The target is a SnoaL-like domain-containing protein from Actinomycetes.

Target sequence: MATAIEDYYATVDSGRLAEATAMLADDVEFAMVLPNGINLGRGRAAMLDYLAGRPPVDRRHRVLRVAADGDTMFAYGEVTEQGGRVTTGHFVGAMHVGADGLIDRYQVSFSADFALVPDRPTRSSPR

Starting minibinder sequence: QSRRRRLTAKELLARLNKKFSPEQQKEQREYVQKQTEAVLKEYDGEFTRRELARLIMELIAKDPNPPSPIPTEDDVLGLLIMMAANAQ

Computed backbone of the complex, before any changes:
Amino acid sequence: MATAIEDYYATVDSGRLAEATAMLADDVEFAMVLPNGINLGRGRAAMLDYLAGRPPVDRRHRVLRVAADGDTMFAYGEVTEQGGRVTTGHFVGAMHVGADGLIDRYQVSFSADFALVPDRPTRSSPR
Amino acid sequence: QSRRRRLTAKELLARLNKKFSPEQQKEQREYVQKQTEAVLKEYDGEFTRRELARLIMELIAKDPNPPSPIPTEDDVLGLLIMMAANAQ
Repeated sequence: MATAIEDYYATVDSGRLAEATAMLADDVEFAMVLPNGINLGRGRAAMLDYLAGRPPVDRRHRVLRVAADGDTMFAYGEVTEQGGRVTTGHFVGAMHVGADGLIDRYQVSFSADFALVPDRPTRSSPR
Repeated sequence: QSRRRRLTAKELLARLNKKFSPEQQKEQREYVQKQTEAVLKEYDGEFTRRELARLIMELIAKDPNPPSPIPTEDDVLGLLIMMAANAQ
């Protein structure tokens, strides 16, 4: 079975947003660190609204590295769109799980400018 | 001549906001999305954002009715980043 952070991203990416947000505490605190600013939020309902408002581009989190230390876990990977055909950047996610087993703090950082692990070679070719 | 230093995502987004009105940004995003779909139809495999932008610029060069103003490669990169940065 995968870590909670891996399960969360898989659930979000599949479009099962009610199930994904059910993994969060009712009073979860979260931060989205994006190229043009930091979005802070609180509450399961706020996270659901944020996720539901995303553009319909089949965004996925391709996890490349994962680590857990007690109640805290981290994931690093690529963000893709268009069914994995376009890599748009890289993310670092971090989660804290409370005593009740729910995620109560979440941070994701997205960079279009920097890859911690060197990028994969170009793989496109004309049909 | 192309610049040697790559612009950061923040710089690209700032340039878009200065260069294009909100209505123009919407038109440019819709255009870029259509060209993305065309690239995905014409090519197998996966793309980086930068590779995709280069291919889109090739399509723009062939388009008899490009958007106004005509986007540069940096504009296309910024538009792709703008669409990607939302709701991570």

All structures and binding effects here are predictions rather than measurements, and may be mistaken.

The binder mutation Glu46→Arg scores level with the starting design, which remains the baseline. In a binder loop, Glu46 forms salt bridges with target Arg62 and Arg120. Arginine still lies against target Arg85 but brings like charge near target Arg62 and Arg123, and neighboring backbone hydrogen bonds disappear. The tolerated charge reversal suggests that the salt bridges contribute little.

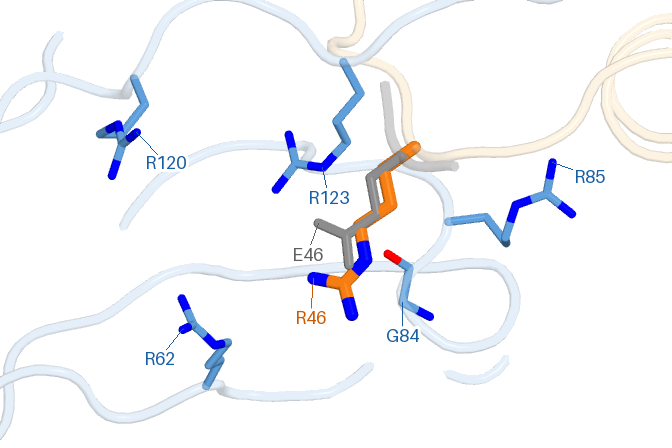
Glu46→Arg, with the old side chain gray, the new one orange, and target residues including Arg62, Arg85, Arg120 and Arg123 blue. Here and below, any dashes link polar atoms that lie close in one sampled model; only those that persist from model to model count as bonds in the text.

Thr8→Tyr leaves predicted binding essentially unchanged. The threonine, just before the binder's first helix, only grazes target Asp113, whereas the larger ring rests against it. The added contact brings no evident benefit, and threonine stays.

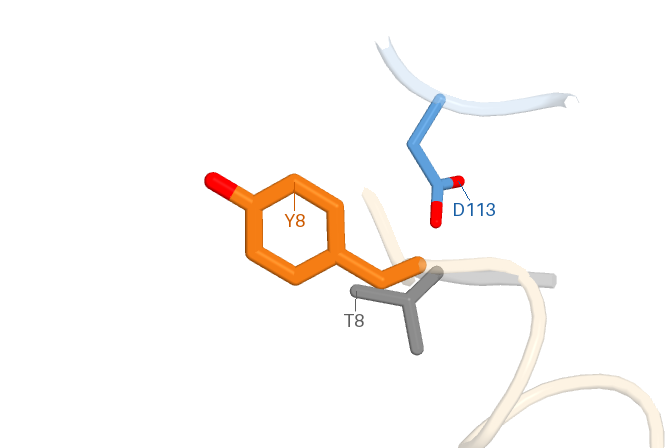
Thr8→Tyr beside target Asp113.

Lys10→Trp + Leu40→Trp underperforms the baseline in silico. Binder Lys10, in the first helix, brushes target Pro35, while Leu40, in the second, sits against target Gln82 and Arg85. The variant cannot be placed reliably on the target. A bulky indole may be hard to accommodate, but either mutation could be responsible.

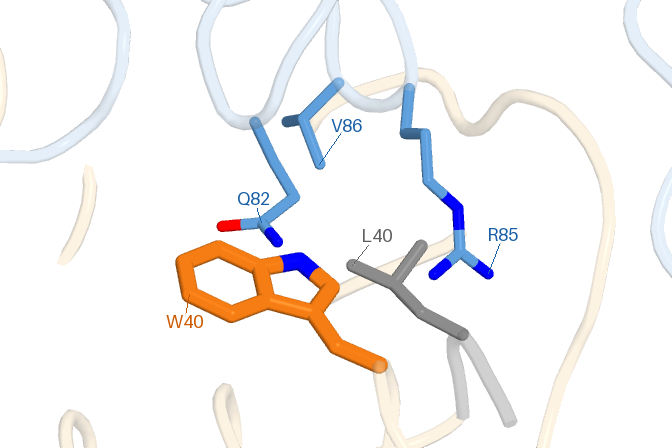
Leu40→Trp with target Gln82, Arg85 and Val86.

With Phe47→Tyr, the design scores on a par with the baseline. This loop residue pairs its backbone with those of target Arg85 and Thr87, along a strand. Tyrosine loses the ring's packing against target Arg85 and Ser124 but preserves both hydrogen bonds, which may be the more important interaction.

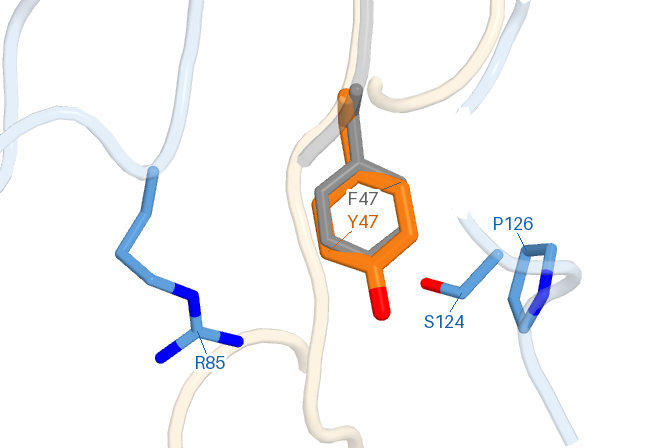
Phe47→Tyr with target Arg85, Ser124 and Pro126.

Leu40→Asp + Gln88→Ile is predicted to diminish binding. In the baseline, Leu40 meets target Gln82 and Arg85, and the binder's C-terminal Gln88 meets target Leu34. No dependable model of the new contacts emerges. Aspartate is a poor helix former, and isoleucine lacks glutamine's polar amide, but these possible costs cannot be separated.

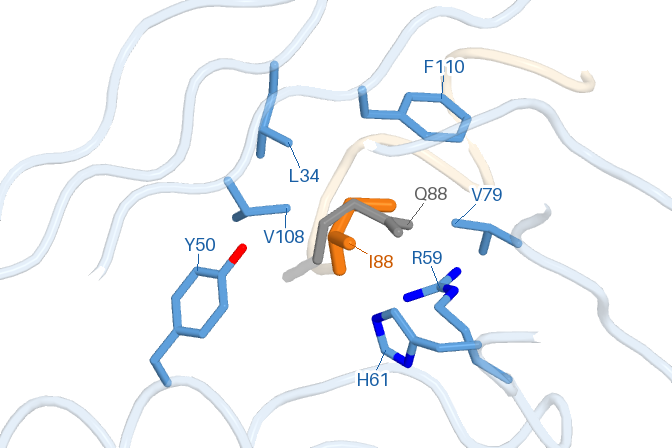
Gln88→Ile among target Leu34, Tyr50, Arg59, His61 and Phe110.

Lys41→Glu + Phe47→Leu performs much like the baseline in silico. In the binder's second helix, Glu41 turns a glancing contact with target Arg127 into a hydrogen bond from its own backbone. Leu47 retains the pairing with target Arg85 and Thr87 and still leans on target Ser124. An aromatic ring thus seems dispensable, at least in this combination.

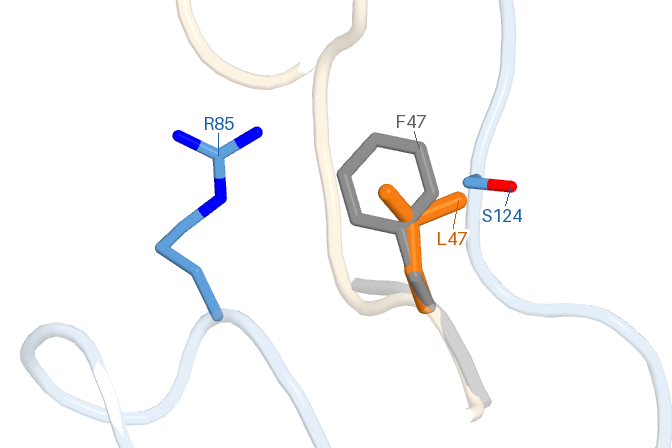
Phe47→Leu with target Arg85 and Ser124.

Gly45→Glu is predicted to destabilize the complex. The backbone of this loop glycine hydrogen-bonds to target Arg85, and the variant has no well-defined binding geometry. Although an acid might seem suited to a nearby arginine, the loop probably needs glycine's small size or its access to unusual backbone angles.

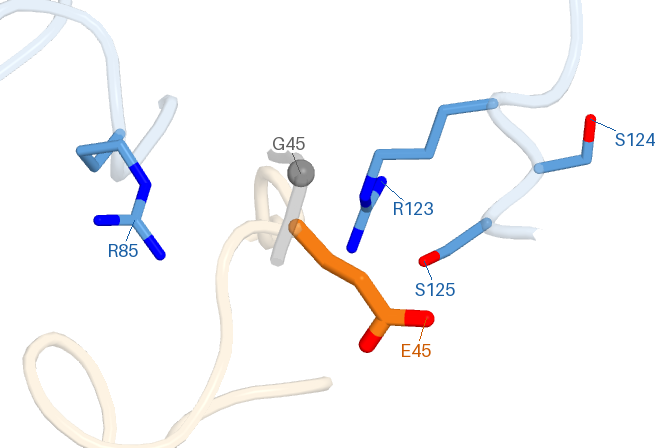
Gly45→Glu with target Arg85, Arg123, Ser124 and Ser125.

Glu46→Val makes no appreciable difference to predicted binding. Valine gives up the salt bridges to target Arg62 and Arg120 and only skims target Gly84, Arg85 and Thr87. Binder Phe47 gains a hydrogen bond to target Thr87, while other loop contacts fall away. Again, the negative charge appears optional.

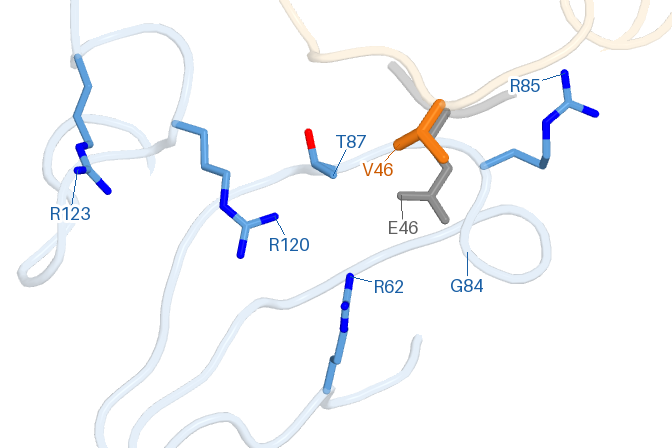
Glu46→Val with target Arg62, Gly84, Arg85, Thr87 and Arg120.

Leu7→Lys scores about even with the baseline. Both side chains, in the binder's N-terminal loop, scarcely reach target Asp113, so the added positive charge finds no steady partner.

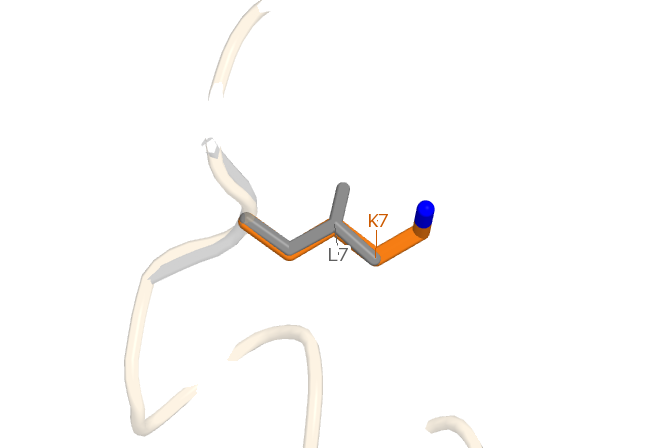
Leu7→Lys, with no target residue close enough to be drawn.

Leu7→Lys + Phe47→Asp scores far below the baseline and yields no trustworthy bound structure. Because Lys7 alone is neutral, Asp47 is the likely cause. Phenylalanine, tyrosine and leucine all support backbone pairing with target Arg85 and Thr87. A short, charged side chain may fail to hold the loop in the shape that this pairing requires.

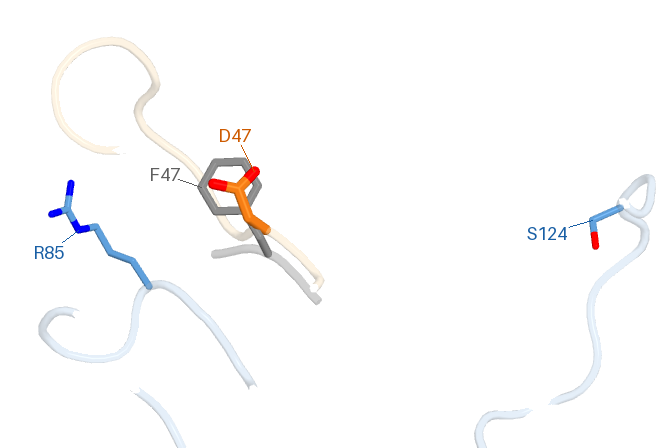
Phe47→Asp with target Arg85 and Ser124.

Phe47→Pro + Gln88→Ser underperforms in silico. Proline has no amide hydrogen to donate, and the backbone bonds to target Arg85 and Thr87 vanish. At the binder's terminus, the shorter serine loses packing against target Leu34 and only brushes residues such as target Tyr50, His61 and Phe110. Either loss could account for the result.

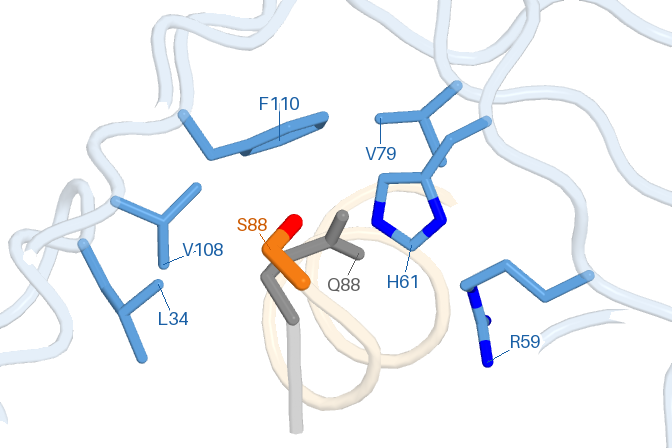
Gln88→Ser among target Leu34, Arg59, His61, Val79 and Phe110.

Asp44→Glu + Ala53→Val is predicted to boost binding and becomes the baseline. In the binder loop, Glu44 keeps the backbone bond to target Ser125 and the packing against target Arg127, but loses the salt bridge to that arginine. Position 53, in the third helix, has no lasting target contact with either side chain. The contacts do not explain the gain, and neither mutation can be credited alone.

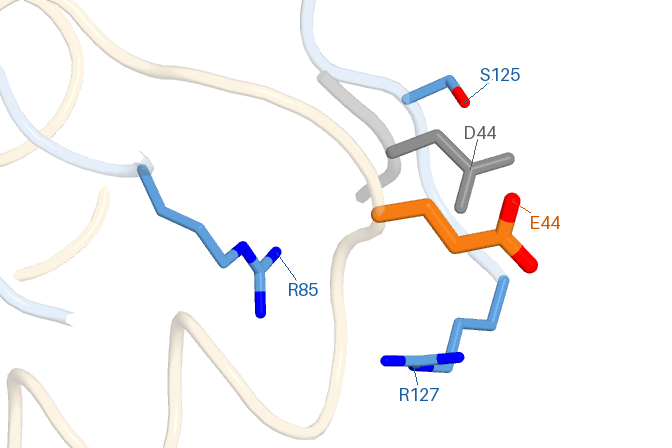
Asp44→Glu with target Arg85, Ser125 and Arg127.

Arg49→Trp matches the new baseline in silico and is not retained. At this third-helix position, both residues lie against target Thr88 and hydrogen-bond to its backbone. Indole, like guanidinium, is a hydrogen-bond donor, which may explain the even exchange.

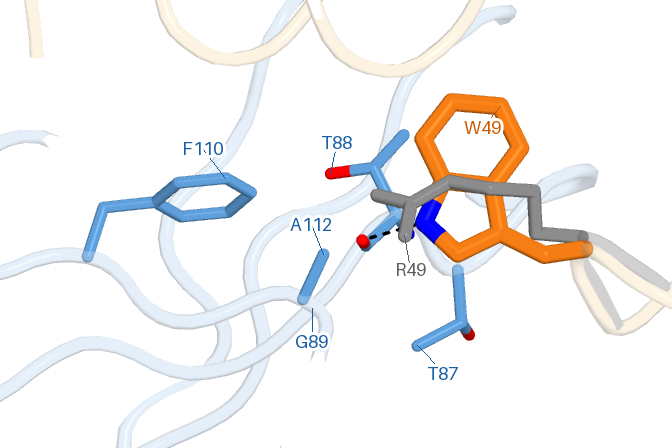
Arg49→Trp with target Thr87, Thr88, Phe110 and Ala112.

Glu46→Pro + Phe47→Asp is predicted to destabilize the complex severely. Binder position 46 loses all steady contact, including a salt bridge to target Arg120 and a backbone bond to target Arg123. Asp47 no longer pairs with target Arg85 and Thr87 and merely grazes the target's C-terminal tail. This echoes the earlier Asp47 variant, although proline may add its own penalty.

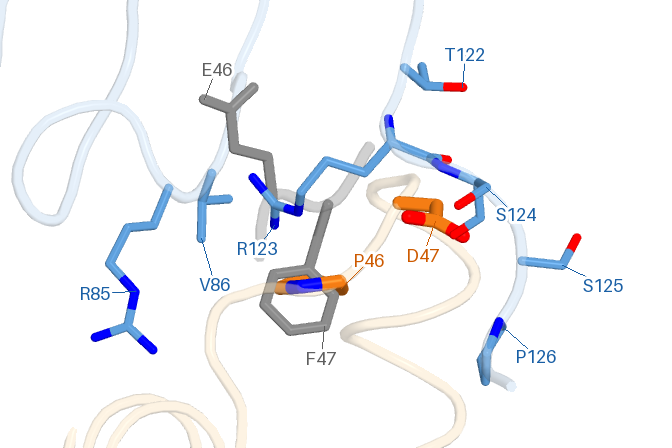
Glu46→Pro + Phe47→Asp with target Arg85, Val86 and Thr122 through Pro126.

For Leu40→Glu, predicted binding holds steady, and leucine stays. Glutamate preserves the packing against target Gln82 and Arg85 and the backbone bond to Arg85, adding another to target Arg127. Its methylene groups may stand in for leucine, so a fully nonpolar side chain seems unnecessary here.

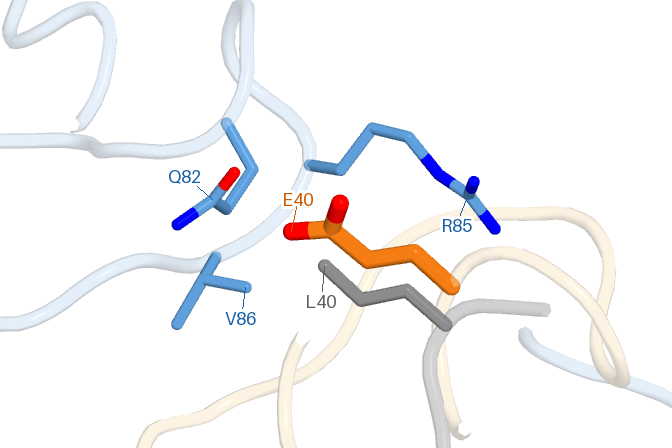
Leu40→Glu with target Gln82, Arg85 and Val86.

Gln33→Leu outperforms the baseline in silico and is carried forward. This second-helix position makes only light contact with target Val57 before and after. Elsewhere, binder Gln88 gains packing against target Arg59, and binder Leu13 loses it against target Pro35. Leucine favors helices and plausibly suits a nonpolar neighbor, though the contacts offer only a weak explanation.

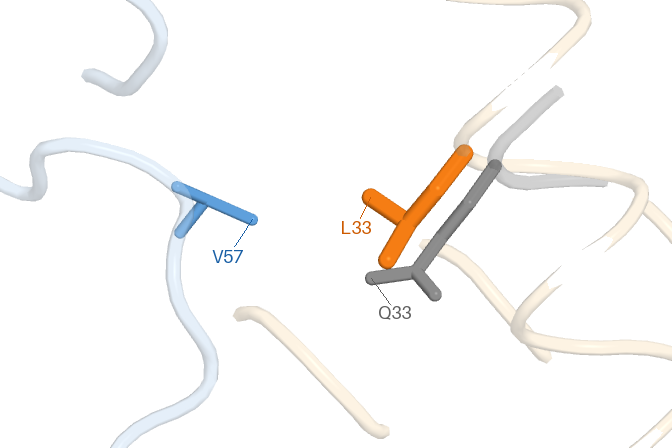
Gln33→Leu beside target Val57.

Arg49→Asn is predicted to stabilize the complex and joins the baseline. Arginine reaches the backbones of target Thr88 and Ala112 and rests on Ala112. Asparagine instead sits against Thr88 and makes a backbone-to-backbone bond with target Thr87, while binder Leu40 gains contact with target Val86. The smaller residue may let the binder settle along the strand, although arginine makes the same Thr87 bond in the starting design.

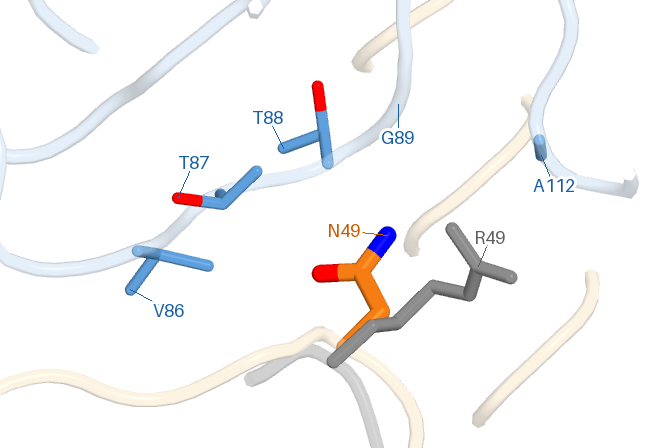
Arg49→Asn with target Val86, Thr87, Thr88 and Ala112.

Leu59→Gln scores alongside the baseline and is not adopted. Neither residue at this third-helix position steadily touches the target, consistent with the neutral result.

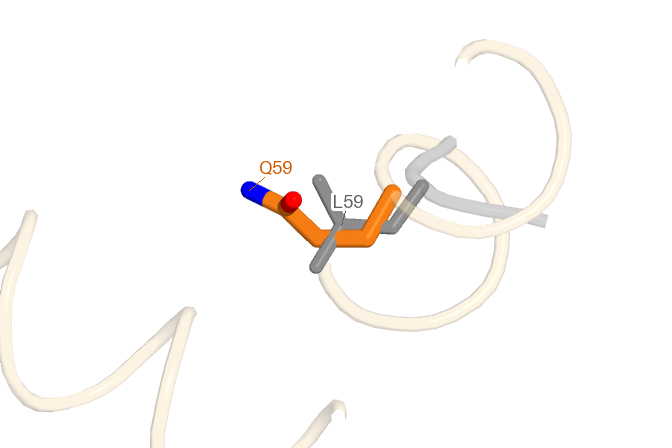
Leu59→Gln, with no target residue near enough to show.

The best design carries Gln33→Leu + Asp44→Glu + Arg49→Asn + Ala53→Val. It scores far above the starting design, and its interface is predicted with confidence.

Final sequence: QSRRRRLTAKELLARLNKKFSPEQQKEQREYVLKQTEAVLKEYEGEFTNRELVRLIMELIAKDPNPPSPIPTEDDVLGLLIMMAANAQ

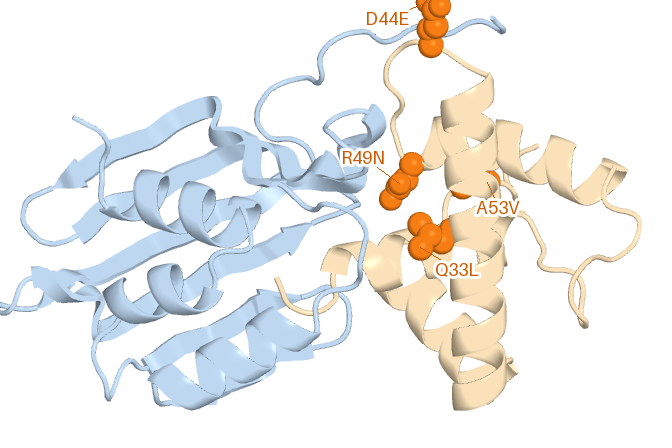
The whole final complex, with the target pale blue, the binder pale orange and the mutated side chains as orange spheres.

The predictions favor a binder that lays its backbone along the target strand from Arg85 to Thr88, with hydrogen bonds from binder positions 40, 43, 45, 47 and 49. The preferred residues are glycine at 45, a sizable hydrophobic or aromatic residue at 47, and asparagine rather than arginine at 49. Leucine is favored at 33, where it rests on target Val57 in the final model, and Glu44 and Val53 are favored as a pair. Binder position 40 accepts leucine or glutamate, and 46 accepts glutamate, arginine or valine.

The binder's C-terminal residues form a second modelled patch around target Tyr50, Arg59 and Phe110, while binder Ala9 and Leu13 meet target Pro35 and Asn36. Glutamine is the safer choice at binder position 88, although its replacements appear only in double mutants.

The predictions argue most clearly against aspartate at 47 and glutamate at 45, so the target's many arginines are no general invitation to add acids. With less certainty about the individual mutations, they also disfavor proline at 46 or 47, tryptophan at 10 or 40, and aspartate at 40. On this surface, preserving the loop's backbone fit appears to count for more than matching charges.